# Fitting a helical minibinder to a Kineococcus carboxylesterase

The binder covers a stretch of helices and loops on the pimeloyl-ACP methyl ester carboxylesterase of Kineococcus, where small nonpolar side chains lie among charged ones. It is an 81-residue minibinder that meets this surface with two helices. All structures and effects on binding described here are computed rather than measured, and they may be mistaken.

Target sequence: MRFEERVVPVPGGELGVDVGPAGAATVLLLPGQSLGPEVLLGVGEDLAAAGSRVVVVHTRGTGRSRVEPGRWTTATFAEDAVAVLDALGVERAHVHGFSMGGRVATVLAARHPGRVARLVLGAGGPGGALEVPRDPQVTRGLRRTATPEGLRALRELFFTPGWIDANPAVAERFTPRGTPAARRAHHEASTGHDASALLAAITAPTLVLHGADDAMTPVGNAEVLAARIPGARLAVLPGARHGYLEEFRAEASALVAEFLR

Starting binder sequence: MSRRREELDDLIDELEAFLYEAIHKIFRKLLKALEKILRKLGIDSPEEIAAYYEALSEIYAEFNDAIYDLISGLRREADER

The two are predicted to dock like this:
């Protein structure tokens, strides 16, 4: 798949955006916390093969984006997504958000319903009082990713150990990116996220997709999203962790492509 | 200085994690209590329920702002000293 590299102005700087070949509908892909666009390469390839025009946002603080650090929220990132759609002349797109990108996608769909055709929420959560929290030990471990042991522990939240050993190049894509300040700002945005009052306002047809064994974001979060978003469909992948989109790529991509048809 | 700074960063990170963990736990209990009350009152219209979730979200946001201010203040002190 060949991407056109674009740049989109936003408050405080500019975003990198990767734009795929023309397709029947545009699908906007939103990466996770401190993750670059490379985590969505597999999803992007599969959606393009199914006939979609794929657009991948480099979240501010990652990739080719150049935005001054500050206090960012999932609403900040949702407005960035609107700016990307505007710059590309796309009035309405399907939106697929992964992890923090899923949290961003809920805000985007609730606050800008005219811009979102169909919504895919991968490994996301409602935030606020509705959040099903992870084990505090997992949260403490996430602060140690600067060491080889900590980085391995992070990858084991995404993928099973055997899969990591068999797929080291793919697993490496799931490495935190950006400066320390940008990574803190992403952490604060994820932690402060609260869409609990917004979920009922989402009118886009919605697929909630989640790994049953996700310890980074417990699967109870997907159950909350599916219960609170009107008409949402829930798909839970047995045996999958936070990185279901690569380790269970064939099944995950088939569900998304079928849903977006 | 580098070691001292790493230790300060770890302590600030631990405090931040503790504060968010505590707030999430409290607000889950508040939500469950609120939902129990609404059920007993027979309040089940989406509009009425949404208003109560909005009120709880406003309180949650105030706590997040306070945590943000405390933690960012501590990080600024660590940078300056």
């Amino acid at each position: 798949m060949r991407f056109e590299e674009r740049v989109v102005p936003v408050p405080g700087g500019e975003l990198g955006v990767d734009v795929g070949p023309a397709g029947a509908a545009t699908v906007l892909l939103l990466p996770g916390q401190s993750l670059g666009p490379e985590v969505l390469l597999g999803v992007g390839e599969d959606l393009a093969a199914a006939g979609s025009r794929v657009v991948v946002v480099h979240t501010r603080g990652t990739g080719r984006s150049r935005v001054e650090p500050g206090r960012w929220t999932t609403a900040t990132f949702a407005e960035d997504a609107v700016a990307v759609l505007d710059a590309l002349g796309v009035e309405r797109a399907h939106v697929h958000g992964f992890s923090m990108g899923g949290r961003v996608a809920t805000v985007l769909a609730a606050r800008h319903p005219g811009r979102v055709a169909r919504l895919v929420l991968g490994a996301g959560g409602p935030g606020g009082a509705l959040e099903v929290p992870r084990d505090p030990q997992v949260t403490r471990g996430l602060r140690r990713t600067a060491t080889p042991e900590g980085l391995r522990a992070l990858r084991e939240l995404f993928f099973t150990p055997g899969w990591i050993d068999a797929n080291p190049a793919v697993a490496e894509r799931f490495t935190p990116r950006g400066t320390p300040a940008a990574r803190r700002a992403h952490h604060e945005a994820s932690t402060g996220h609260d869409a609990s009052a917004l979920l009922a306002a989402i009118t886009a047809p919605t697929l909630v997709l989640h790994g049953a064994d996700d310890a980074m974001t417990p699967v109870g979060n997907a159950e909350v999203l599916a219960a609170r978003i009107p008409g949402a469909r829930l798909a839970v992948l047995p045996g999958a962790r936070h990185g279901y989109l690569e380790e269970f790529r064939a099944e995950a991509s088939a569900l998304v492509a079928e849903f977006l048809r | 200085m580098s070691r001292r700074r790493e230790e300060l960063d770890d302590l600030i990170d631990e405090l931040e994690a503790f504060l968010y963990e505590a707030i999430h736990k409290i607000f889950r209990k508040l939500l469950k209590a609120l939902e129990k009350i609404l059920r007993k009152l027979g309040i089940d219209s989406p509009e009425e329920i949404a208003a109560y979730y909005e009120a709880l979200s406003e309180i949650y946001a105030e706590f997040n702002d306070a945590i943000y201010d405390l933690i960012s203040g501590l990080r600024r002190e660590a940078d300056e000293r």

Each variant is built from the running best and compared with it. Replacements are always in the binder.

## Side chains facing the target's loops

What happens when F27, on the binder's helix 1, becomes histidine? F27H is strongly disfavored by the calculation. The phenylalanine rests against A129 in a target loop, whereas the variant cannot be placed on the target with confidence. Alanine offers only a methyl group as its side chain, so a nonpolar ring probably suits this spot better than a smaller, polar one.

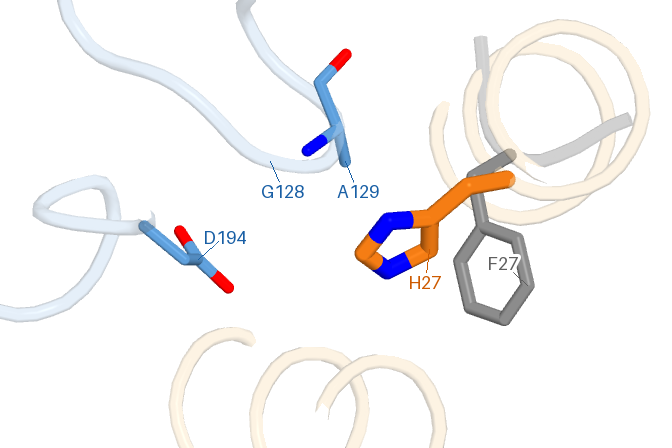
F27H near the target's G128, A129 and D194, with the old side chain in gray, the new one in orange and target residues in blue. Here and below, any dashes link polar atoms that lie close in one sampled model; the text follows the consensus of the predictions, so the two can differ.

How does the starting design respond to Y68V on helix 2? The calculation disfavors it. The tyrosine lies against the target's R71 and E188, and with valine no reliable bound arrangement emerges. Valine has much less reach, which may matter in this particular design, but there are no new contacts to test that idea against.

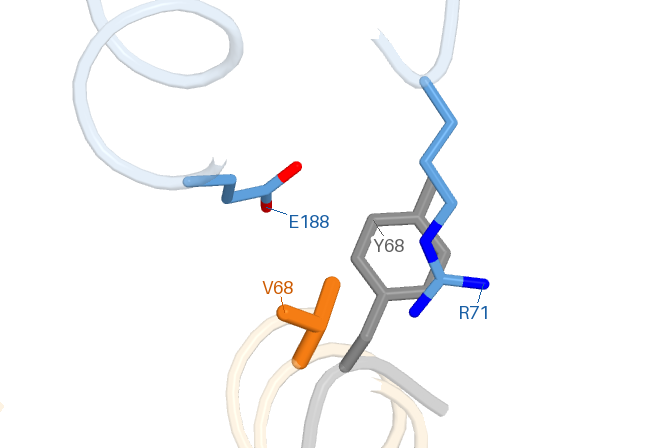
Y68V beside the target's R71 and E188.

What about the paired replacements E21Q/R28K on helix 1? Together they are disfavored. Originally the binder's E21 touches the target's P136 and its R28 touches P133, but the variant's position on the target is uncertain. One replacement removes a charge and the other trades a broad guanidinium group for an amine. Either or both could be responsible, and the starting design remains the running best.

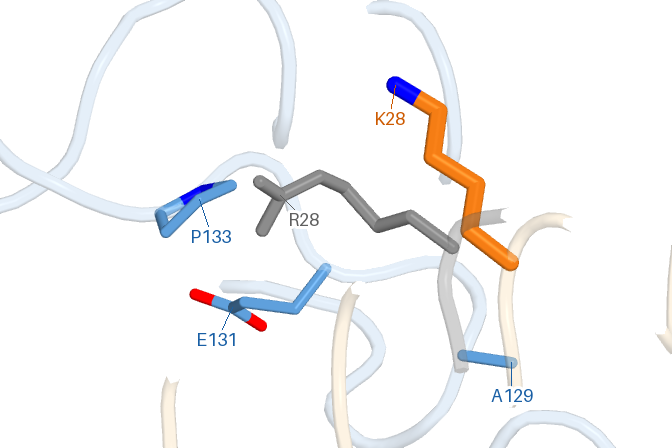
R28K with the target's A129, E131 and P133.

## Along the edges of the two helices

Does E47L, early in helix 2, make a difference? It is favored by the calculation and becomes the running best. The glutamate has no lasting contact with the target, while leucine settles against A200 on a target helix. Covering an alanine with a nonpolar side chain plausibly extends the interface without burying a charge. Elsewhere, the binder's Y53 gains contact with the target's S196, and its R28 leaves P133.

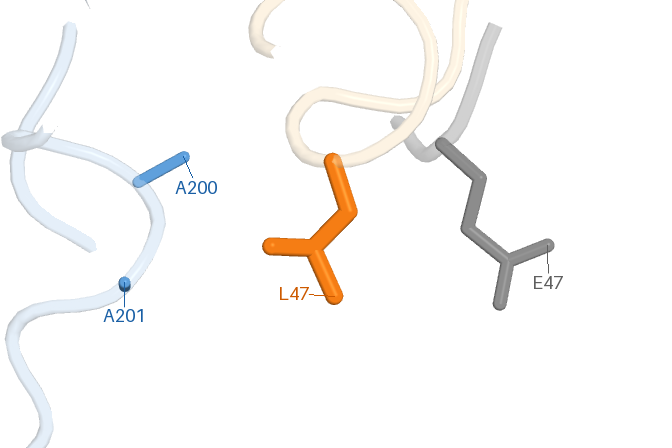
E47L next to the target's A200 and A201.

With L47 in place, what does A17I do on helix 1? The calculation favors this variant, so I17 is carried forward too. Alanine only grazes the target's R143, but isoleucine lies against T139 and R140. The larger side chain seems to fill available space, since threonine's methyl group and arginine's carbon chain both offer nonpolar surface. The binder's E14 also gains a salt bridge with the target's R140, and its H24 meets A129.

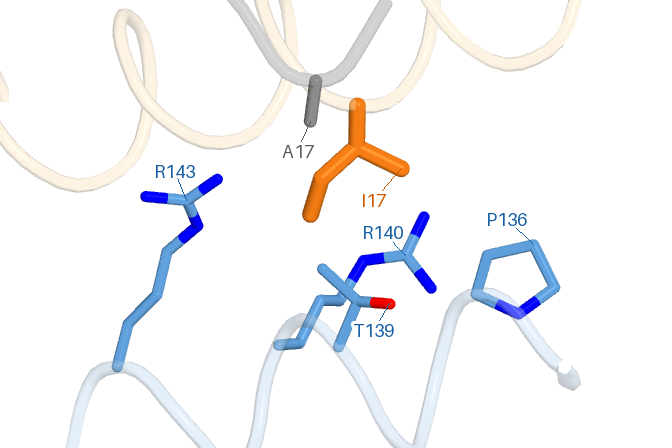
A17I among the target's P136, T139, R140 and R143.

Further along helix 1, how does L31F fare? It comes out disfavored. Leucine touches both A129 and L130 of the target, and phenylalanine keeps only A129. Both side chains are hydrophobic, so shape is the likely difference: a flat, rigid ring may follow this loop less closely than a branched chain does.

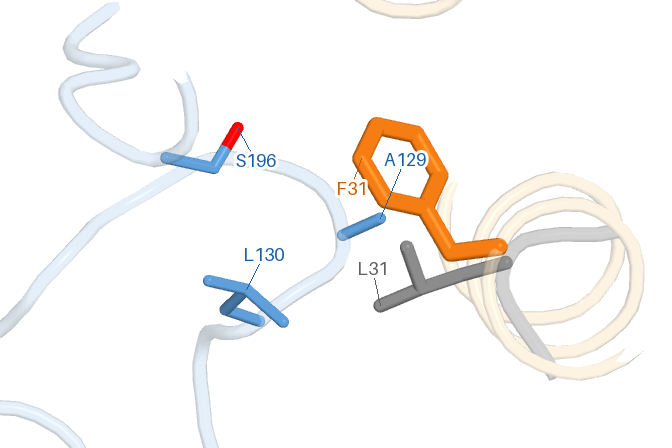
L31F with the target's A129, L130 and S196.

What if two glutamates on helix 1 become their neutral amides, in E16Q/E35Q? The pair is disfavored by the calculation. The binder's position 16 is marginal in both versions, brushing the target's H187 before and E188 after. Its E35, however, forms a salt bridge with the target's R228, which Q35 hardly reaches. The binder's E54 gains contact with the target's A197, while its H24 loses A129. The missing charge pair is a plausible cause, although neither replacement is tested alone.

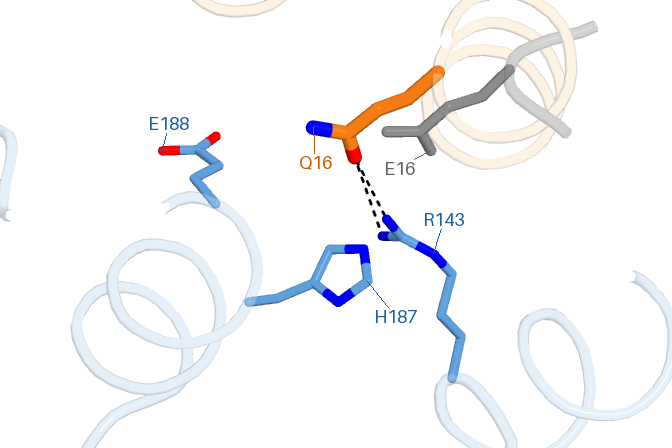
E16Q near the target's R143, H187 and E188.

## Around the target's D194, R140 and E131

In the middle of helix 2, what follows from S57F? The calculation disfavors it by a wide margin. Serine makes hydrogen bonds to the target's D194 and S196. Phenylalanine cannot make them, and instead presses against A129, L130, S196 and A197.

The effects spread across the interface. The binder's N64 gains a hydrogen bond to the target's G192 backbone, and its R75 pairs with E188. Meanwhile the binder's I17, H24 and L31 lose the target's R140, A129 and L130, respectively. The ring apparently shifts the fit while leaving polar groups without their partner.

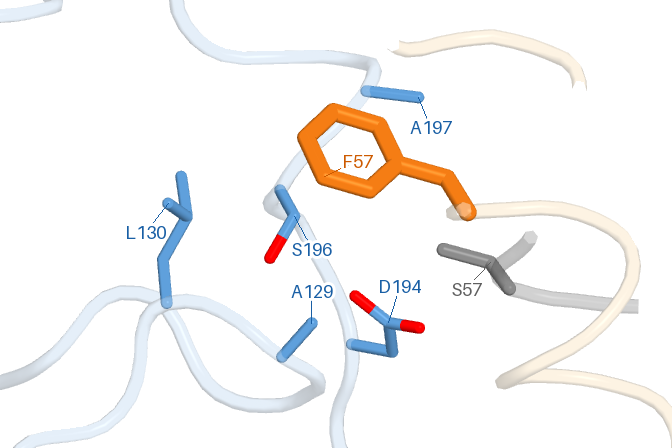
S57F amid the target's A129, L130, D194, S196 and A197.

How is a charge reversal on helix 1, E14K, received? This variant is disfavored. Glutamate lies along the target's R140 and forms a salt bridge with it, whereas lysine finds no stable partner. Putting a positive charge beside arginine probably turns attraction into repulsion. The binder's I17 picks up the target's R143, and its H24 loses A129.

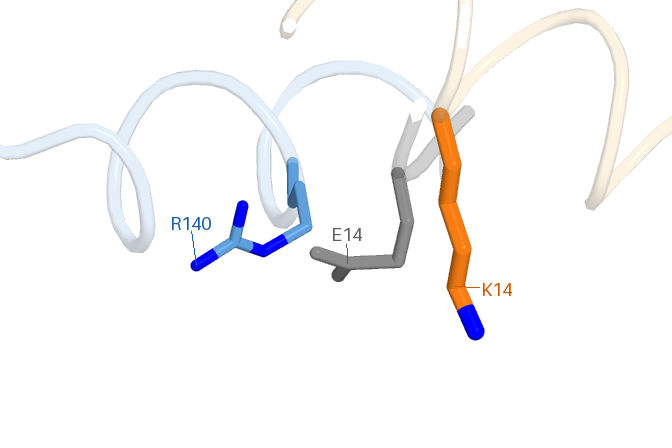
E14K beside the target's R140.

Returning to the binder's position 57, what does S57I bring? It is heavily disfavored by the calculation. Isoleucine has no hydroxyl for the target's D194 and S196, and the variant yields no dependable bound structure. Both replacements tried here are larger and less polar than serine, so crowding and lost hydrogen bonds could each contribute.

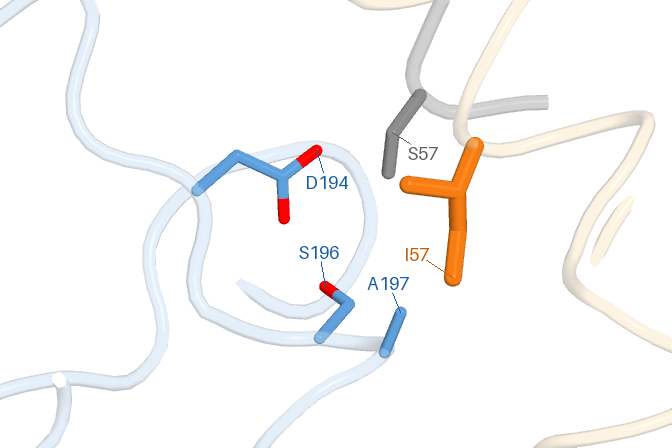
S57I with the target's D194, S196 and A197.

What comes of exchanging one ring for another on helix 1, with H24F? The calculation disfavors the exchange, and the running best still carries just E47L/A17I. Histidine touches the target's A129, E131 and P133 and makes a hydrogen bond to the E131 backbone. Phenylalanine keeps the contact with E131 but not the hydrogen bond, which suggests that histidine's ring nitrogen is useful here. The binder's Y60 gains a hydrogen bond to the target's T191 backbone and a contact with G192, evidently without making up the difference.

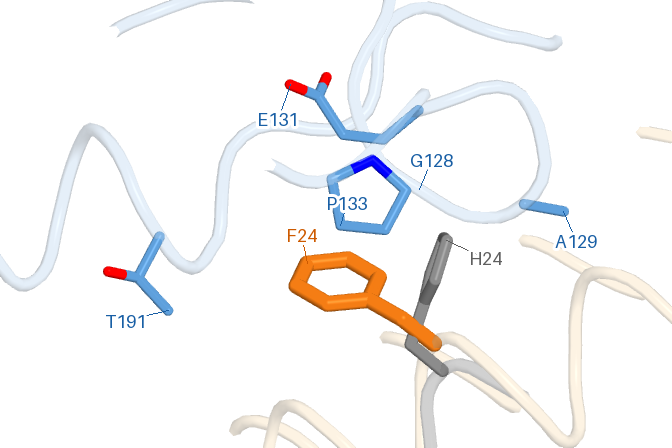
H24F with the target's G128, A129, E131, P133 and T191.

## The R71 side of the target and the start of helix 1

How does Y68V fare in a binder that now has L47 and I17? This time it is favored by the calculation and joins the running best. Valine touches the target's R71 and E188 just as tyrosine does, so the contacts do not explain the gain. Perhaps the two earlier replacements steady the binder enough for a compact side chain to serve here. The same replacement can have opposite predicted effects in different backgrounds.

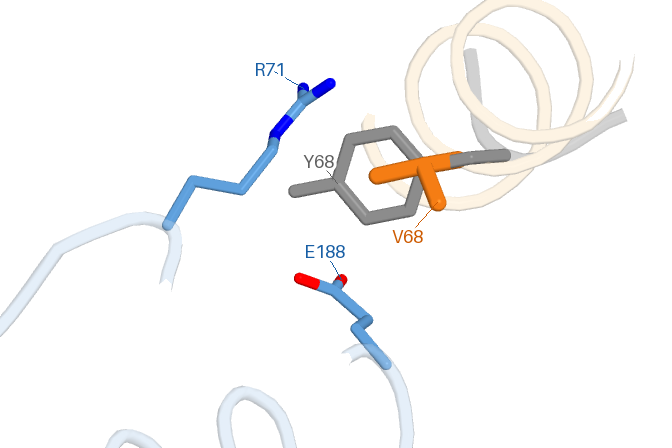
Y68V with the target's R71 and E188.

One helical turn away, what is the effect of N64H/D65W? The calculation favors the pair, and both are kept. Asparagine only skims the target's T191 and G192, while histidine sits against these and E188, with a hydrogen bond to the E188 backbone. At the binder's position 65, aspartate's salt bridge with the target's R71 gives way to a tryptophan lying against R71 and E188. The binder's H24 loses the target's A129.

The rings probably cover this patch more fully, and tryptophan generally pairs well with arginine's flat, charged end. Because the replacements arrive together, neither can be credited alone.

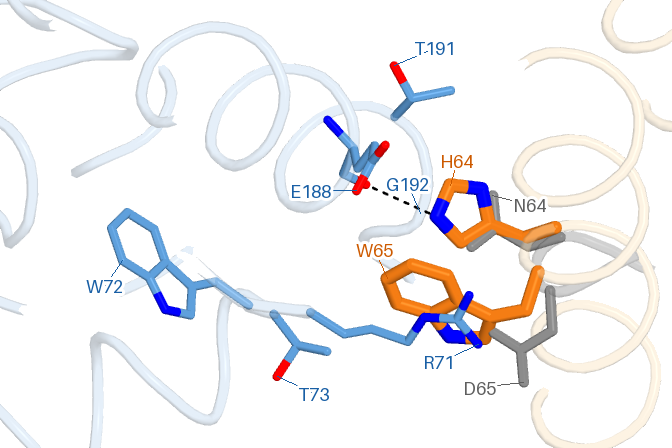
N64H/D65W with the target's R71, W72, T73, E188, T191 and G192.

Near the start of helix 1, does D9M matter? The calculation is essentially indifferent, and the running best keeps D9. Neither aspartate nor methionine holds a contact with the target, so the added nonpolar surface presumably has nothing to cover.

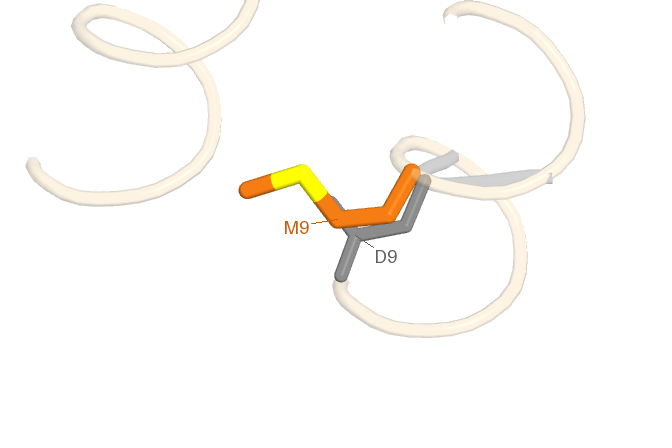
D9M, with no target residue near enough to be drawn.

## What this surface asks of a binder

The best design overall carries A17I/E47L/N64H/D65W/Y68V. It is strongly favored over the start, and its interface is predicted with confidence.

Final binder sequence: MSRRREELDDLIDELEIFLYEAIHKIFRKLLKALEKILRKLGIDSPLEIAAYYEALSEIYAEFHWAIVDLISGLRREADER

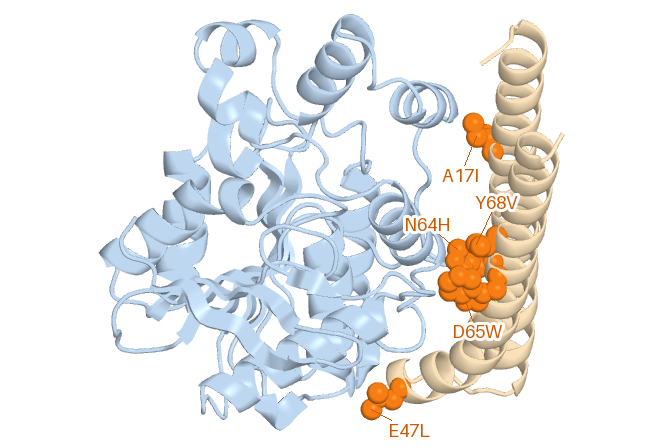
The whole final complex, with the target in pale blue, the binder in pale orange and side chains that differ from the start as orange spheres.

The predictions favor nonpolar side chains where the target offers matching surface. The binder's I17 covers the target's T139 and R140, and its L47 covers A200 and A201. Against the target's A129 loop, they prefer phenylalanine at binder position 27 and leucine at 31. Around the target's R71 and E188, they favor the binder's H64 and W65 as a pair, and V68 once I17 and L47 are present.

They also favor keeping specific polar partners: the binder's small S57 for the target's D194 and S196, its H24 for the E131 backbone, and its E14 for R140. The binder's E35, opposite the target's R228, looks worth keeping too, though the evidence comes from a paired replacement.

The changes to avoid, according to the predictions, are above all a bulky hydrophobic residue at binder position 57 or histidine at 27, followed by a positive charge at 14 or phenylalanine at 24 or 31. Added hydrophobicity is expected to help only where it fits the target's shape and spares the hydrogen bonds already there.